The target is a DUF2384 domain-containing protein from a Chthoniobacterales bacterium.

Target sequence: MKAPAKRKAAKPGKSPPARSTVARKAKPAPRKKSAPRKKAKPPRKETKVAPGGLAFREFEALRKQLDLSLEELSVRLGLSRAIIEQRKAAGRLTTDESGKVVCFARLLGHAVHLFGGLDEARQWLKAPQRGLHGAVPLDYAKTDLGAREVENLLSQLRGST

Starting minibinder sequence: QEELSEESRELFELVIEIAEAFDPGDEFLYFFLRILFYQLGLEEYLEELEDELSEEEALEYYQEVLEELKEELEEEEEEEE

Folding the sequences together gives this model.
Amino acid sequence: MKAPAKRKAAKPGKSPPARSTVARKAKPAPRKKSAPRKKAKPPRKETKVAPGGLAFREFEALRKQLDLSLEELSVRLGLSRAIIEQRKAAGRLTTDESGKVVCFARLLGHAVHLFGGLDEARQWLKAPQRGLHGAVPLDYAKTDLGAREVENLLSQLRGST
Amino acid sequence: QEELSEESRELFELVIEIAEAFDPGDEFLYFFLRILFYQLGLEEYLEELEDELSEEEALEYYQEVLEELKEELEEEEEEEE
């Protein structure tokens, strides 16, 4: 009925909805389009996988996503105002500071996933929790051990749903 | 796909779960994608793309990369996962 050279291989069965044939559309051999054809400026040579820290803007992004004042976040990251100004001027956080930003971002992501909303996640992270012996998750997570315990609590809560 | 650290893999899976389960908004997803790229050692792409692309274009690019990584992980697992 349709022997329309239908691209020949398209056994509709399956799956591959994708208007399948647009191989480039589905996942066919992701043609290495990895090379950004947009020709964005080529990486400066110094930008090889640098092990540097996050750009400082990510400190501000985290602060906005958690809905915290500068002081509230700086206390939780253990940063003085003077250090924050230095990082802002340098444009980058240190590797240690970046790890803390990532840690808080993960906690936020887990809470958003568990509660289904950013506002609910923010409220949970800022309220005392019985699973942390009455501690506030964001304060408890100031230490590496406490952050792991908050993460574990979120995982336990997610697994029980 | 290299050897992702356990923390990087966990973050990657979290980003995928959030993107699939909710529509968290472009700013939220974009923030998490930048954090994920940092954890994957891809921060050089973050700086270059942000200078050259609009936020919307960068988000599309990051989502394409995320999808490719998801496909690689599925190839490593049984088909039932």
């Amino acid at each position: 009925m349709k022997a329309p050279a239908k691209r020949k291989a398209a056994k509709p069965g399956k799956s591959p909805p994708a208007r399948s044939t647009v191989a480039r559309k589905a996942k066919p051999a992701p043609r290495k389009k990895s090379a950004p054809r947009k020709k964005a400026k080529p990486p400066r040579k110094e930008t090889k996988v640098a092990p540097g820290g996050l750009a400082f803007r990510e400190f501000e992004a985290l602060r906005k996503q958690l809905d915290l004042s500068l002081e509230e976040l700086s206390v939780r990251l253990g940063l003085s105002r003077a250090i924050i100004e230095q990082r802002k001027a340098a444009g980058r956080l240190t590797t240690d500071e970046s790890g803390k930003v990532v840690c808080f971002a993960r906690l936020l992501g887990h809470a958003v996933h568990l509660f289904g909303g950013l506002d609910e996640a923010r409220q949970w992270l800022k309220a005392p929790q019985r699973g942390l012996h009455g501690a506030v998750p964001l304060d408890y997570a100031k230490t590496d051990l406490g952050a792991r315990e908050v993460e574990n609590l979120l995982s336990q809560l997610r697994g029980s749903t | 796909q290299e050897e992702l650290s356990e923390e990087s893999r966990e973050l990657f899976e979290l980003v995928i779960e959030i993107a699939e389960a909710f529509d968290p908004g472009d700013e939220f997803l974009y923030f998490f994608l930048r954090i994920l790229f940092y954890q994957l050692g891809l921060e050089e792409y973050l700086e270059e793309l942000e200078d050259e692309l609009s936020e919307e274009e960068a988000l599309e690019y990051y989502q394409e990369v995320l999808e490719e990584l998801k496909e690689e992980l599925e190839e490593e697992e049984e088909e039932e996962e």

All structures and binding effects described here are predicted by computation, not measured in the laboratory.

The E57D variant of the binder is predicted to bind no differently from the reference, the best design so far, which at this point is the starting sequence. Position 57 lies in helix 4, and neither acidic side chain keeps a stable contact with the target. The binder shifts, and its F32 loses contact with target L108 at no evident cost. The mutation is not kept.

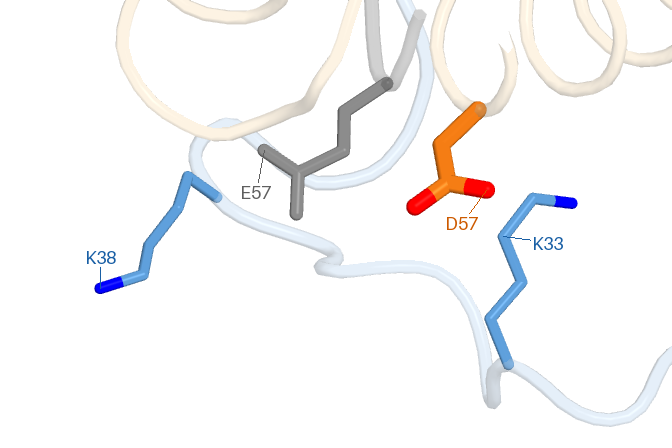
E57D near target K33 and K38, with the old side chain in gray, the new one in orange and target residues in blue. Only one of the repeated predictions is pictured each time, with dashes for its possible hydrogen bonds; the discussion ignores those that don't recur across predictions.

L42W, in helix 3, is evaluated next, and the prediction is favorable. The leucine has no lasting contact, whereas the tryptophan lies against P42 and P43 of a target loop. Proline rings stack well on broad aromatic faces, which may explain the gain. As the binder repositions, its S5 and S8 form hydrogen bonds to target E46, and its L40 pairs backbone to backbone with target T47. This mutant becomes the reference.

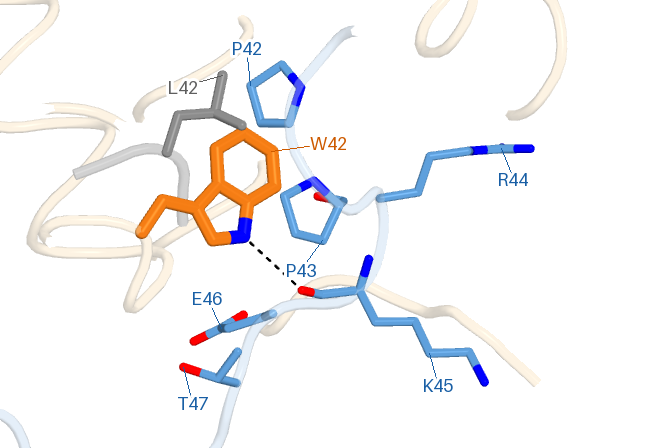
L42W beside the target segment from P42 to T47.

The F32L/Y45K mutant should bind the target about as well as the reference does. In helix 2, the smaller L32 retains target A105 but gives up G109. In helix 3, K45 loses the tyrosine's hydrogen bond to the target A40 backbone and its packing against target K41 and P42. The binder moves, and its serines release target E46. These contacts do not explain why so much loss is tolerated. Neither mutation is kept.

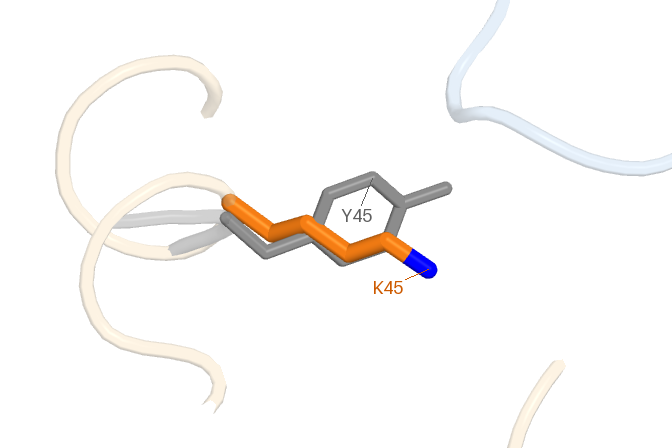
Y45K, with the old binder overlaid on the new pose and no target residue near enough to show.

For binding to the target, K70R is predicted to be neutral. This helix 4 position holds no persistent contact as either lysine or arginine. Although the binder shifts, exchanging one positive side chain for another away from the interface probably offers the target nothing new. The reference is unchanged.

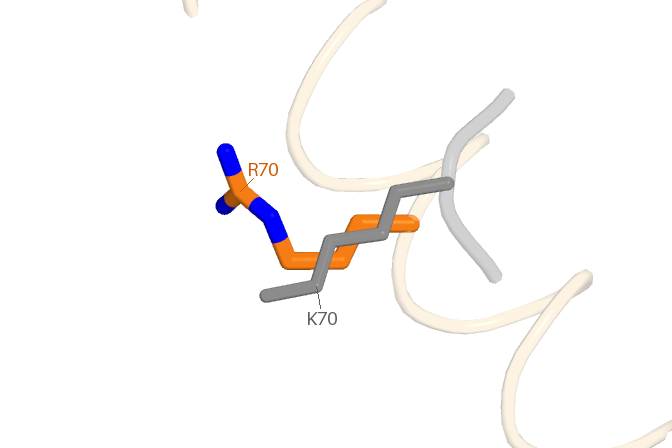
K70R, with no target residue within drawing range.

The F22Q/E72I variant is predicted to be a stronger binder than the reference. In the loop after helix 1, Q22 stays against target G116 but leaves V112, which binder P24 now covers. In helix 4, I72 gives up the glutamate's salt bridges to target K41 and R44 while still resting against R44. Elsewhere, binder W42 gains contact with target K45, and binder E43 pairs with target R92. The benefit may come from these indirect adjustments, and neither mutation can be credited alone. Both pass into the new reference.

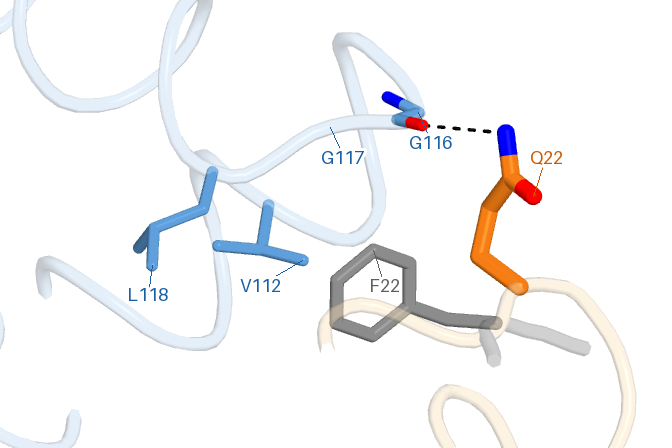
F22Q with target V112, G116, G117 and L118.

For R34W, in helix 2, the computed verdict is strongly unfavorable. The arginine forms a salt bridge with target E58, despite lying near the like charge of target R57. Tryptophan lies against target L54, A55 and E58 and hydrogen-bonds to E58, but it cannot supply the charge pairing. The binder shifts, and its W42 loses a hydrogen bond to the target K45 backbone. The lost salt bridge, the bulk of the ring or both are likely responsible, and the added packing does not compensate. R34 stays.

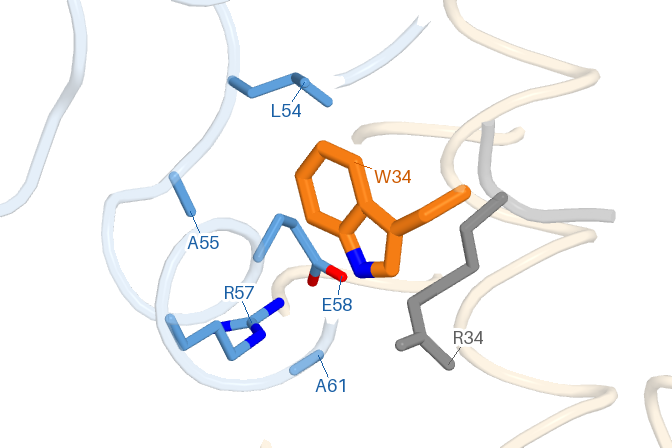
R34W among target L54, A55, R57, E58 and A61.

The E47D/L53Y mutant should bind less avidly than the reference. Shortening residue 47 in helix 3 removes a glancing contact with target R92. In the following loop, L53 rests against target R37, whereas the larger tyrosine only grazes R37 and K39. The binder also moves, breaking the salt bridge from its E10 to target R106. Poorer packing at position 53 could contribute, but the two mutations are not separated here. Both are discarded.

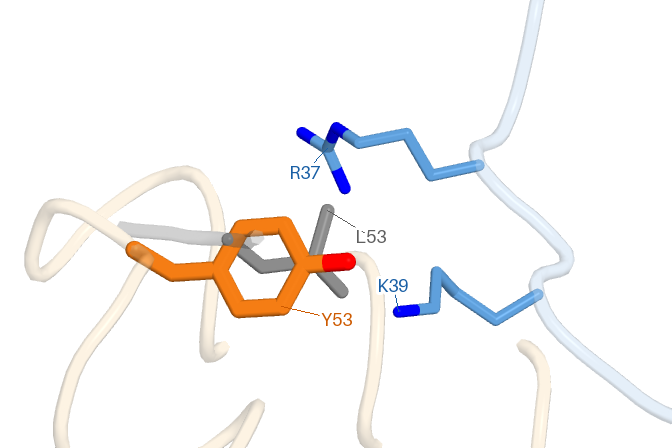
L53Y next to target R37 and K39.

E57N is expected to be neutral for binding. Removing the charge at this helix 4 position leaves it as disengaged as before. Elsewhere, binder I18 gains target V112 and H113, while binder P24 leaves V112 and binder E43 releases target R92. Small contacts can evidently come and go without changing the prediction. The reference stands.

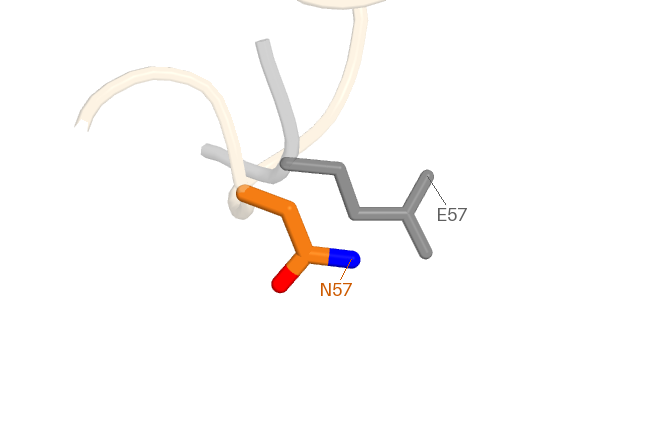
E57N, with the old binder overlaid on the new pose and no target residue close enough to appear.

The E10Q/Y45L variant is modelled as comparable to the reference in binding. In helix 1, Q10 reduces a salt bridge with target R106 to a faint contact. L45 still touches target A40, but it lacks the hydroxyl that bonds to that residue's backbone and no longer covers target K41, P42 and P43. New contacts, including binder V65 against target P42, may offset the losses. Neither mutation is carried forward.

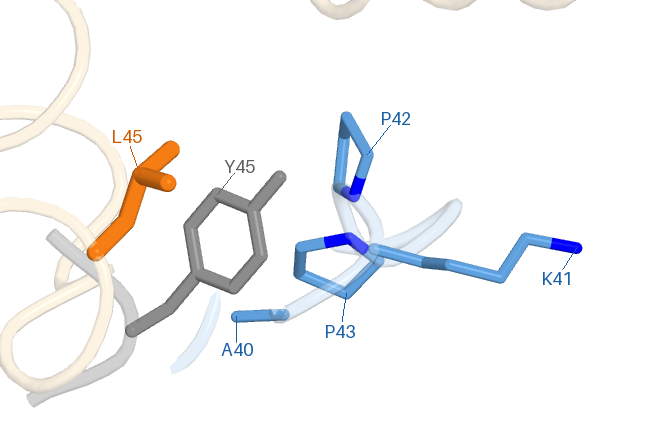
Y45L alongside target A40, K41, P42 and P43.

Evaluation of E10I/E17W, both in helix 1, gives a neutral prediction. I10 trades the salt bridge with target R106 for packing against R106 and H110. W17 keeps the glutamate's contact with target H113 and extends to V112. However, the binder shifts, and its I18 leaves target G109. The added hydrophobic surface seems only to balance what is lost, and the reference remains.

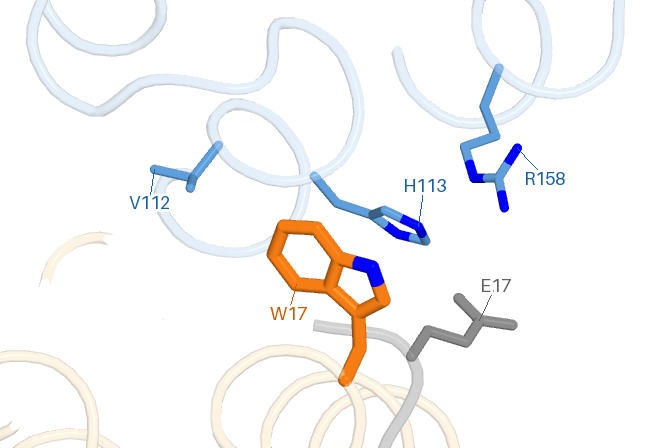
E17W with target V112, H113 and R158.

The I18R/Y45K mutant is expected to bind more weakly than the reference. In helix 1, I18 sits against target G109, while the long, charged arginine reaches V112 instead. K45 again loses the tyrosine's contacts, and the displaced binder gives up hydrogen bonds from its N-terminus to target E46. Because Y45K was tolerated earlier, suspicion falls on placing a charge against a nonpolar patch, although that earlier mutant had a different background. The pair is dropped.

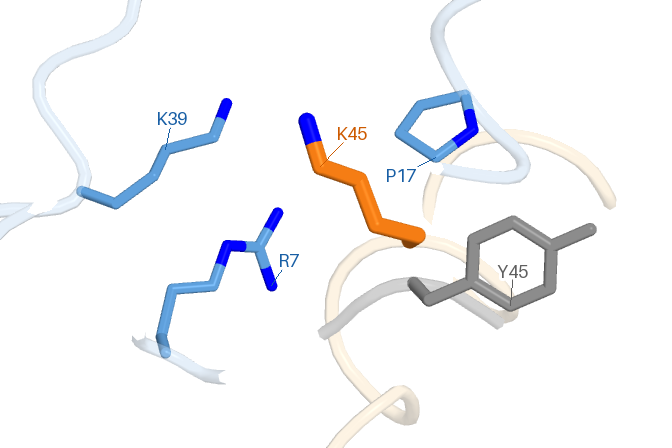
Y45K, with the old binder overlaid on the new pose and target R7, P17 and K39 shown.

For target binding, L11W/E17K is computed to be neutral. Both mutations lie in helix 1. L11 only brushes target R106, whereas W11 lies against V102, A105 and R106. K17 touches target H113 just as the glutamate does, suggesting that this contact depends little on charge. The contacts do not reveal why the tryptophan's wider reach brings no net gain. The reference is retained.

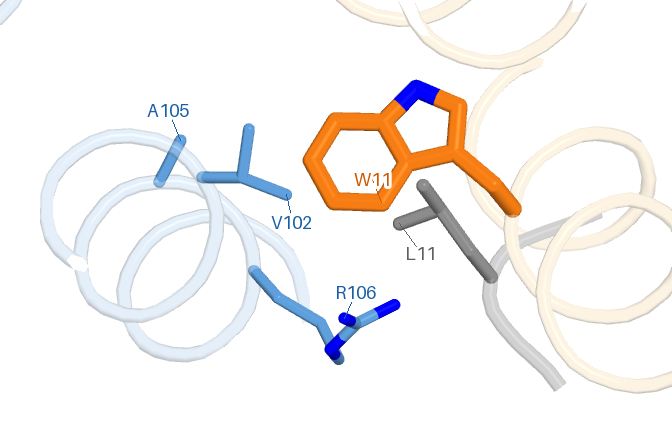
L11W against target V102, A105 and R106.

The E57D variant, now made in the current reference, is predicted to be neither a stronger nor a weaker binder. Residue 57 still finds no regular partner, and binder E3 loses a contact with target K45. Glutamate, aspartate and asparagine thus appear interchangeable here. E57 is kept.

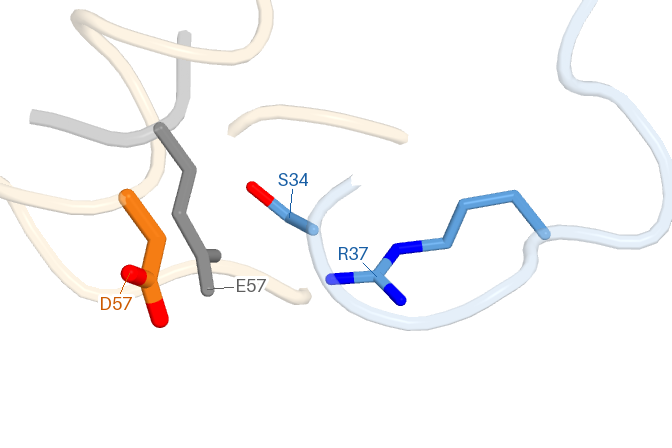
E57D in the vicinity of target S34 and R37.

The computed assessment of D26S/W42L is unfavorable. Position 26, in helix 2, stays clear of the target with either residue. Restoring leucine at 42 removes the packing against target P42, P43 and K45, along with the hydrogen bond to the K45 backbone. The binder shifts, and its E3 and S5 lose hydrogen bonds to target E46. Since L42W alone was predicted to help, its reversal is the likelier cause. Neither mutation is adopted.

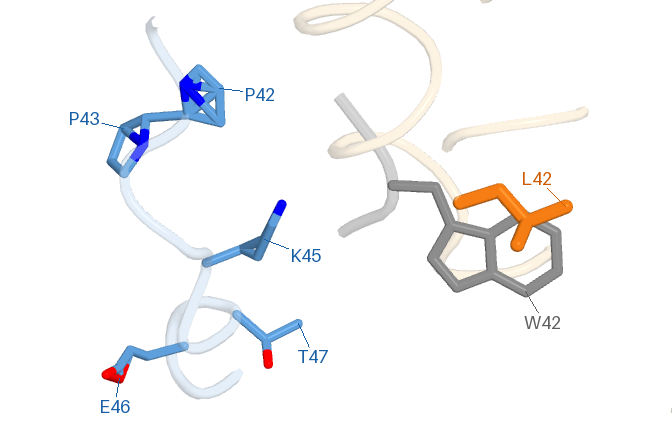
W42L beside target P42, P43, K45, E46 and T47.

The F28Q mutant should bind much as the reference does. In helix 2, F28 touches target Q65 and a hydrophobic patch formed by L108, V112 and L118. Glutamine abandons the patch but hydrogen-bonds to Q65, and as the binder shifts, its F32 takes up target L108. The polar bond and the neighboring ring may together make up for the missing phenylalanine. The reference keeps F28.

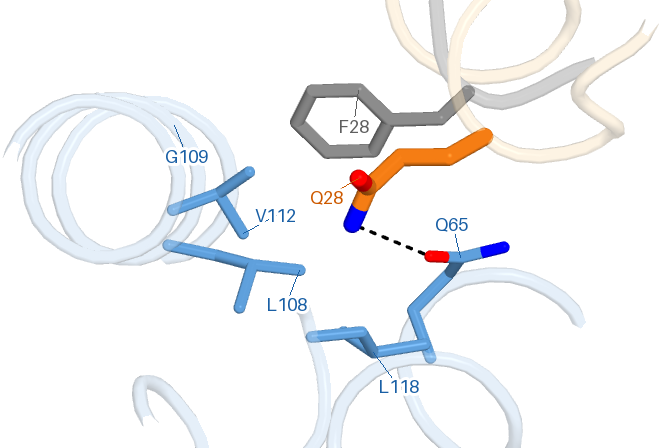
F28Q with target Q65, L108, G109, V112 and L118.

W42H is predicted to be detrimental to binding. Histidine is aromatic and can donate a hydrogen bond, yet it maintains none of the tryptophan's contacts with target P42, P43 and K45. The binder moves, and its E3 and S5 again lose their bonds to target E46. Taken with the leucine results, this suggests that the loop needs a large ring surface and that holding it supports nearby hydrogen bonds. W42 remains.

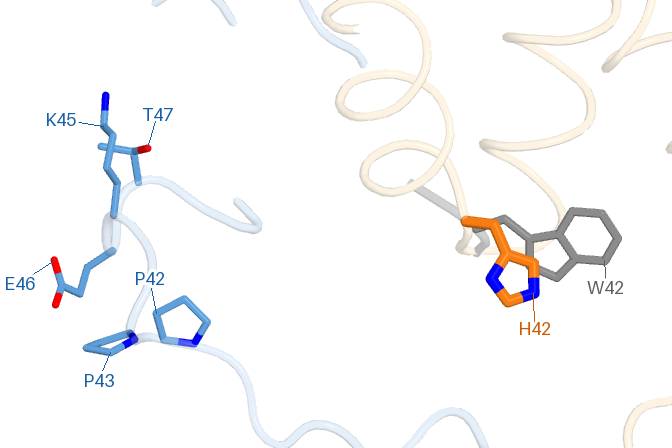
W42H facing target P42, P43, K45, E46 and T47.

The Q1S/Y38F/E43Q/E47D variant is computed to be a stronger binder than the reference. Residue 1 stays out of contact. In helix 2, F38 preserves the tyrosine's packing against target G53, L54, S98 and V102 and adds V49. In helix 3, Q43 loses a salt bridge to target R92, and D47 loses a marginal contact with it. Binder I18 also gains target V112 and H113. Removing a hydroxyl from a largely nonpolar site is a plausible source of the benefit, but no mutant isolates it. E47D, seen earlier alongside L53Y, is at least tolerable in this combination. All four mutations enter the reference.

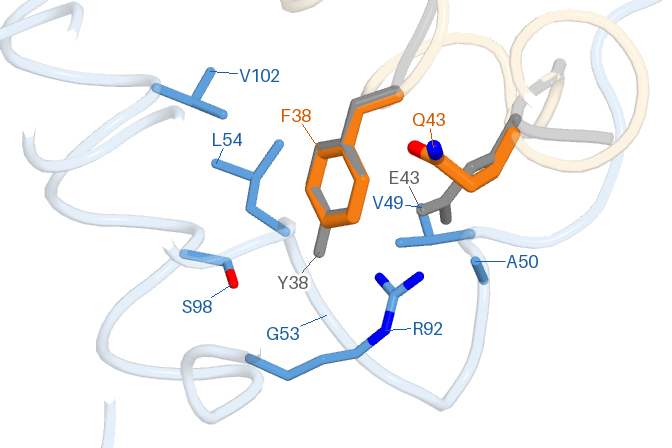
Y38F and E43Q with target V49, G53, L54, R92, S98 and V102.

For A21L, in the loop after helix 1, the prediction is favorable. Alanine makes no sustained contact, and leucine only just reaches target V112. Elsewhere, binder E17 forms a salt bridge with target R158, binder L14 gains target R106 and binder F32 gains target L108. Meanwhile, binder L14 leaves target H113, and binder I18 leaves target G109 and V112. The direct contact seems too light to explain the gain, so the leucine may act by resettling its neighbors. This mutant becomes the reference.

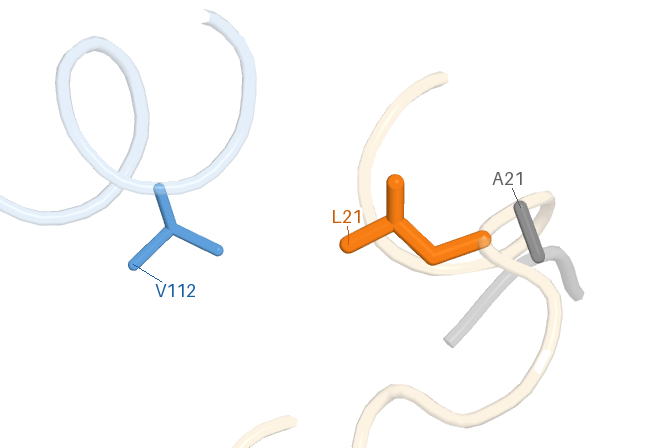
A21L next to target V112.

The best design overall therefore carries Q1S/A21L/F22Q/Y38F/L42W/E43Q/E47D/E72I. It is predicted to bind far better than the starting sequence, and its interface is modelled with confidence.

Final sequence: SEELSEESRELFELVIEIAELQDPGDEFLYFFLRILFFQLGWQEYLDELEDELSEEEALEYYQEVLEELKEILEEEEEEEE

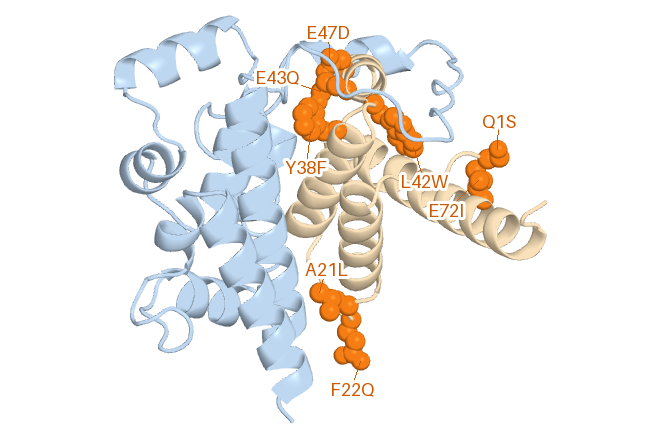
The whole final complex, with the target in pale blue, the binder in pale orange and side chains that differ from the start as orange spheres.

The predictions favor a binder that covers the target's helical surface with hydrophobic side chains. Binder F28, F31, F32, I35 and F38 span target L54, L62, V102, A105, L108 and V112, while binder L14 covers target G109 and H110. Of these, L14, F31 and I35 were never mutated, so their importance is inferred from contacts alone. Position 28 also accepts glutamine, and leucine is preferred to alanine at 21.

The clearest preferences are at binder positions 42 and 34. Tryptophan at 42 lies against the target's proline-containing loop, where binder S5, S8 and L40 add hydrogen bonds to target E46 and T47. Arginine at 34 pairs with target E58. Around these, acidic binder residues meet the target's many basic ones, including E27 with K64, E50 with R57, E68 with R44 and, in the final model, D47 with R92. Some such pairs appear dispensable, as the mutants at binder position 10 suggest.

The predictions argue against replacing W42 with leucine or histidine and against exchanging R34 for tryptophan. Less certainly, because each was tested with another mutation, they discourage arginine at 18 and tyrosine at 53. Conservative changes at 57 and 70 offer no predicted benefit, and added bulk does not reliably help even when it touches more of the target.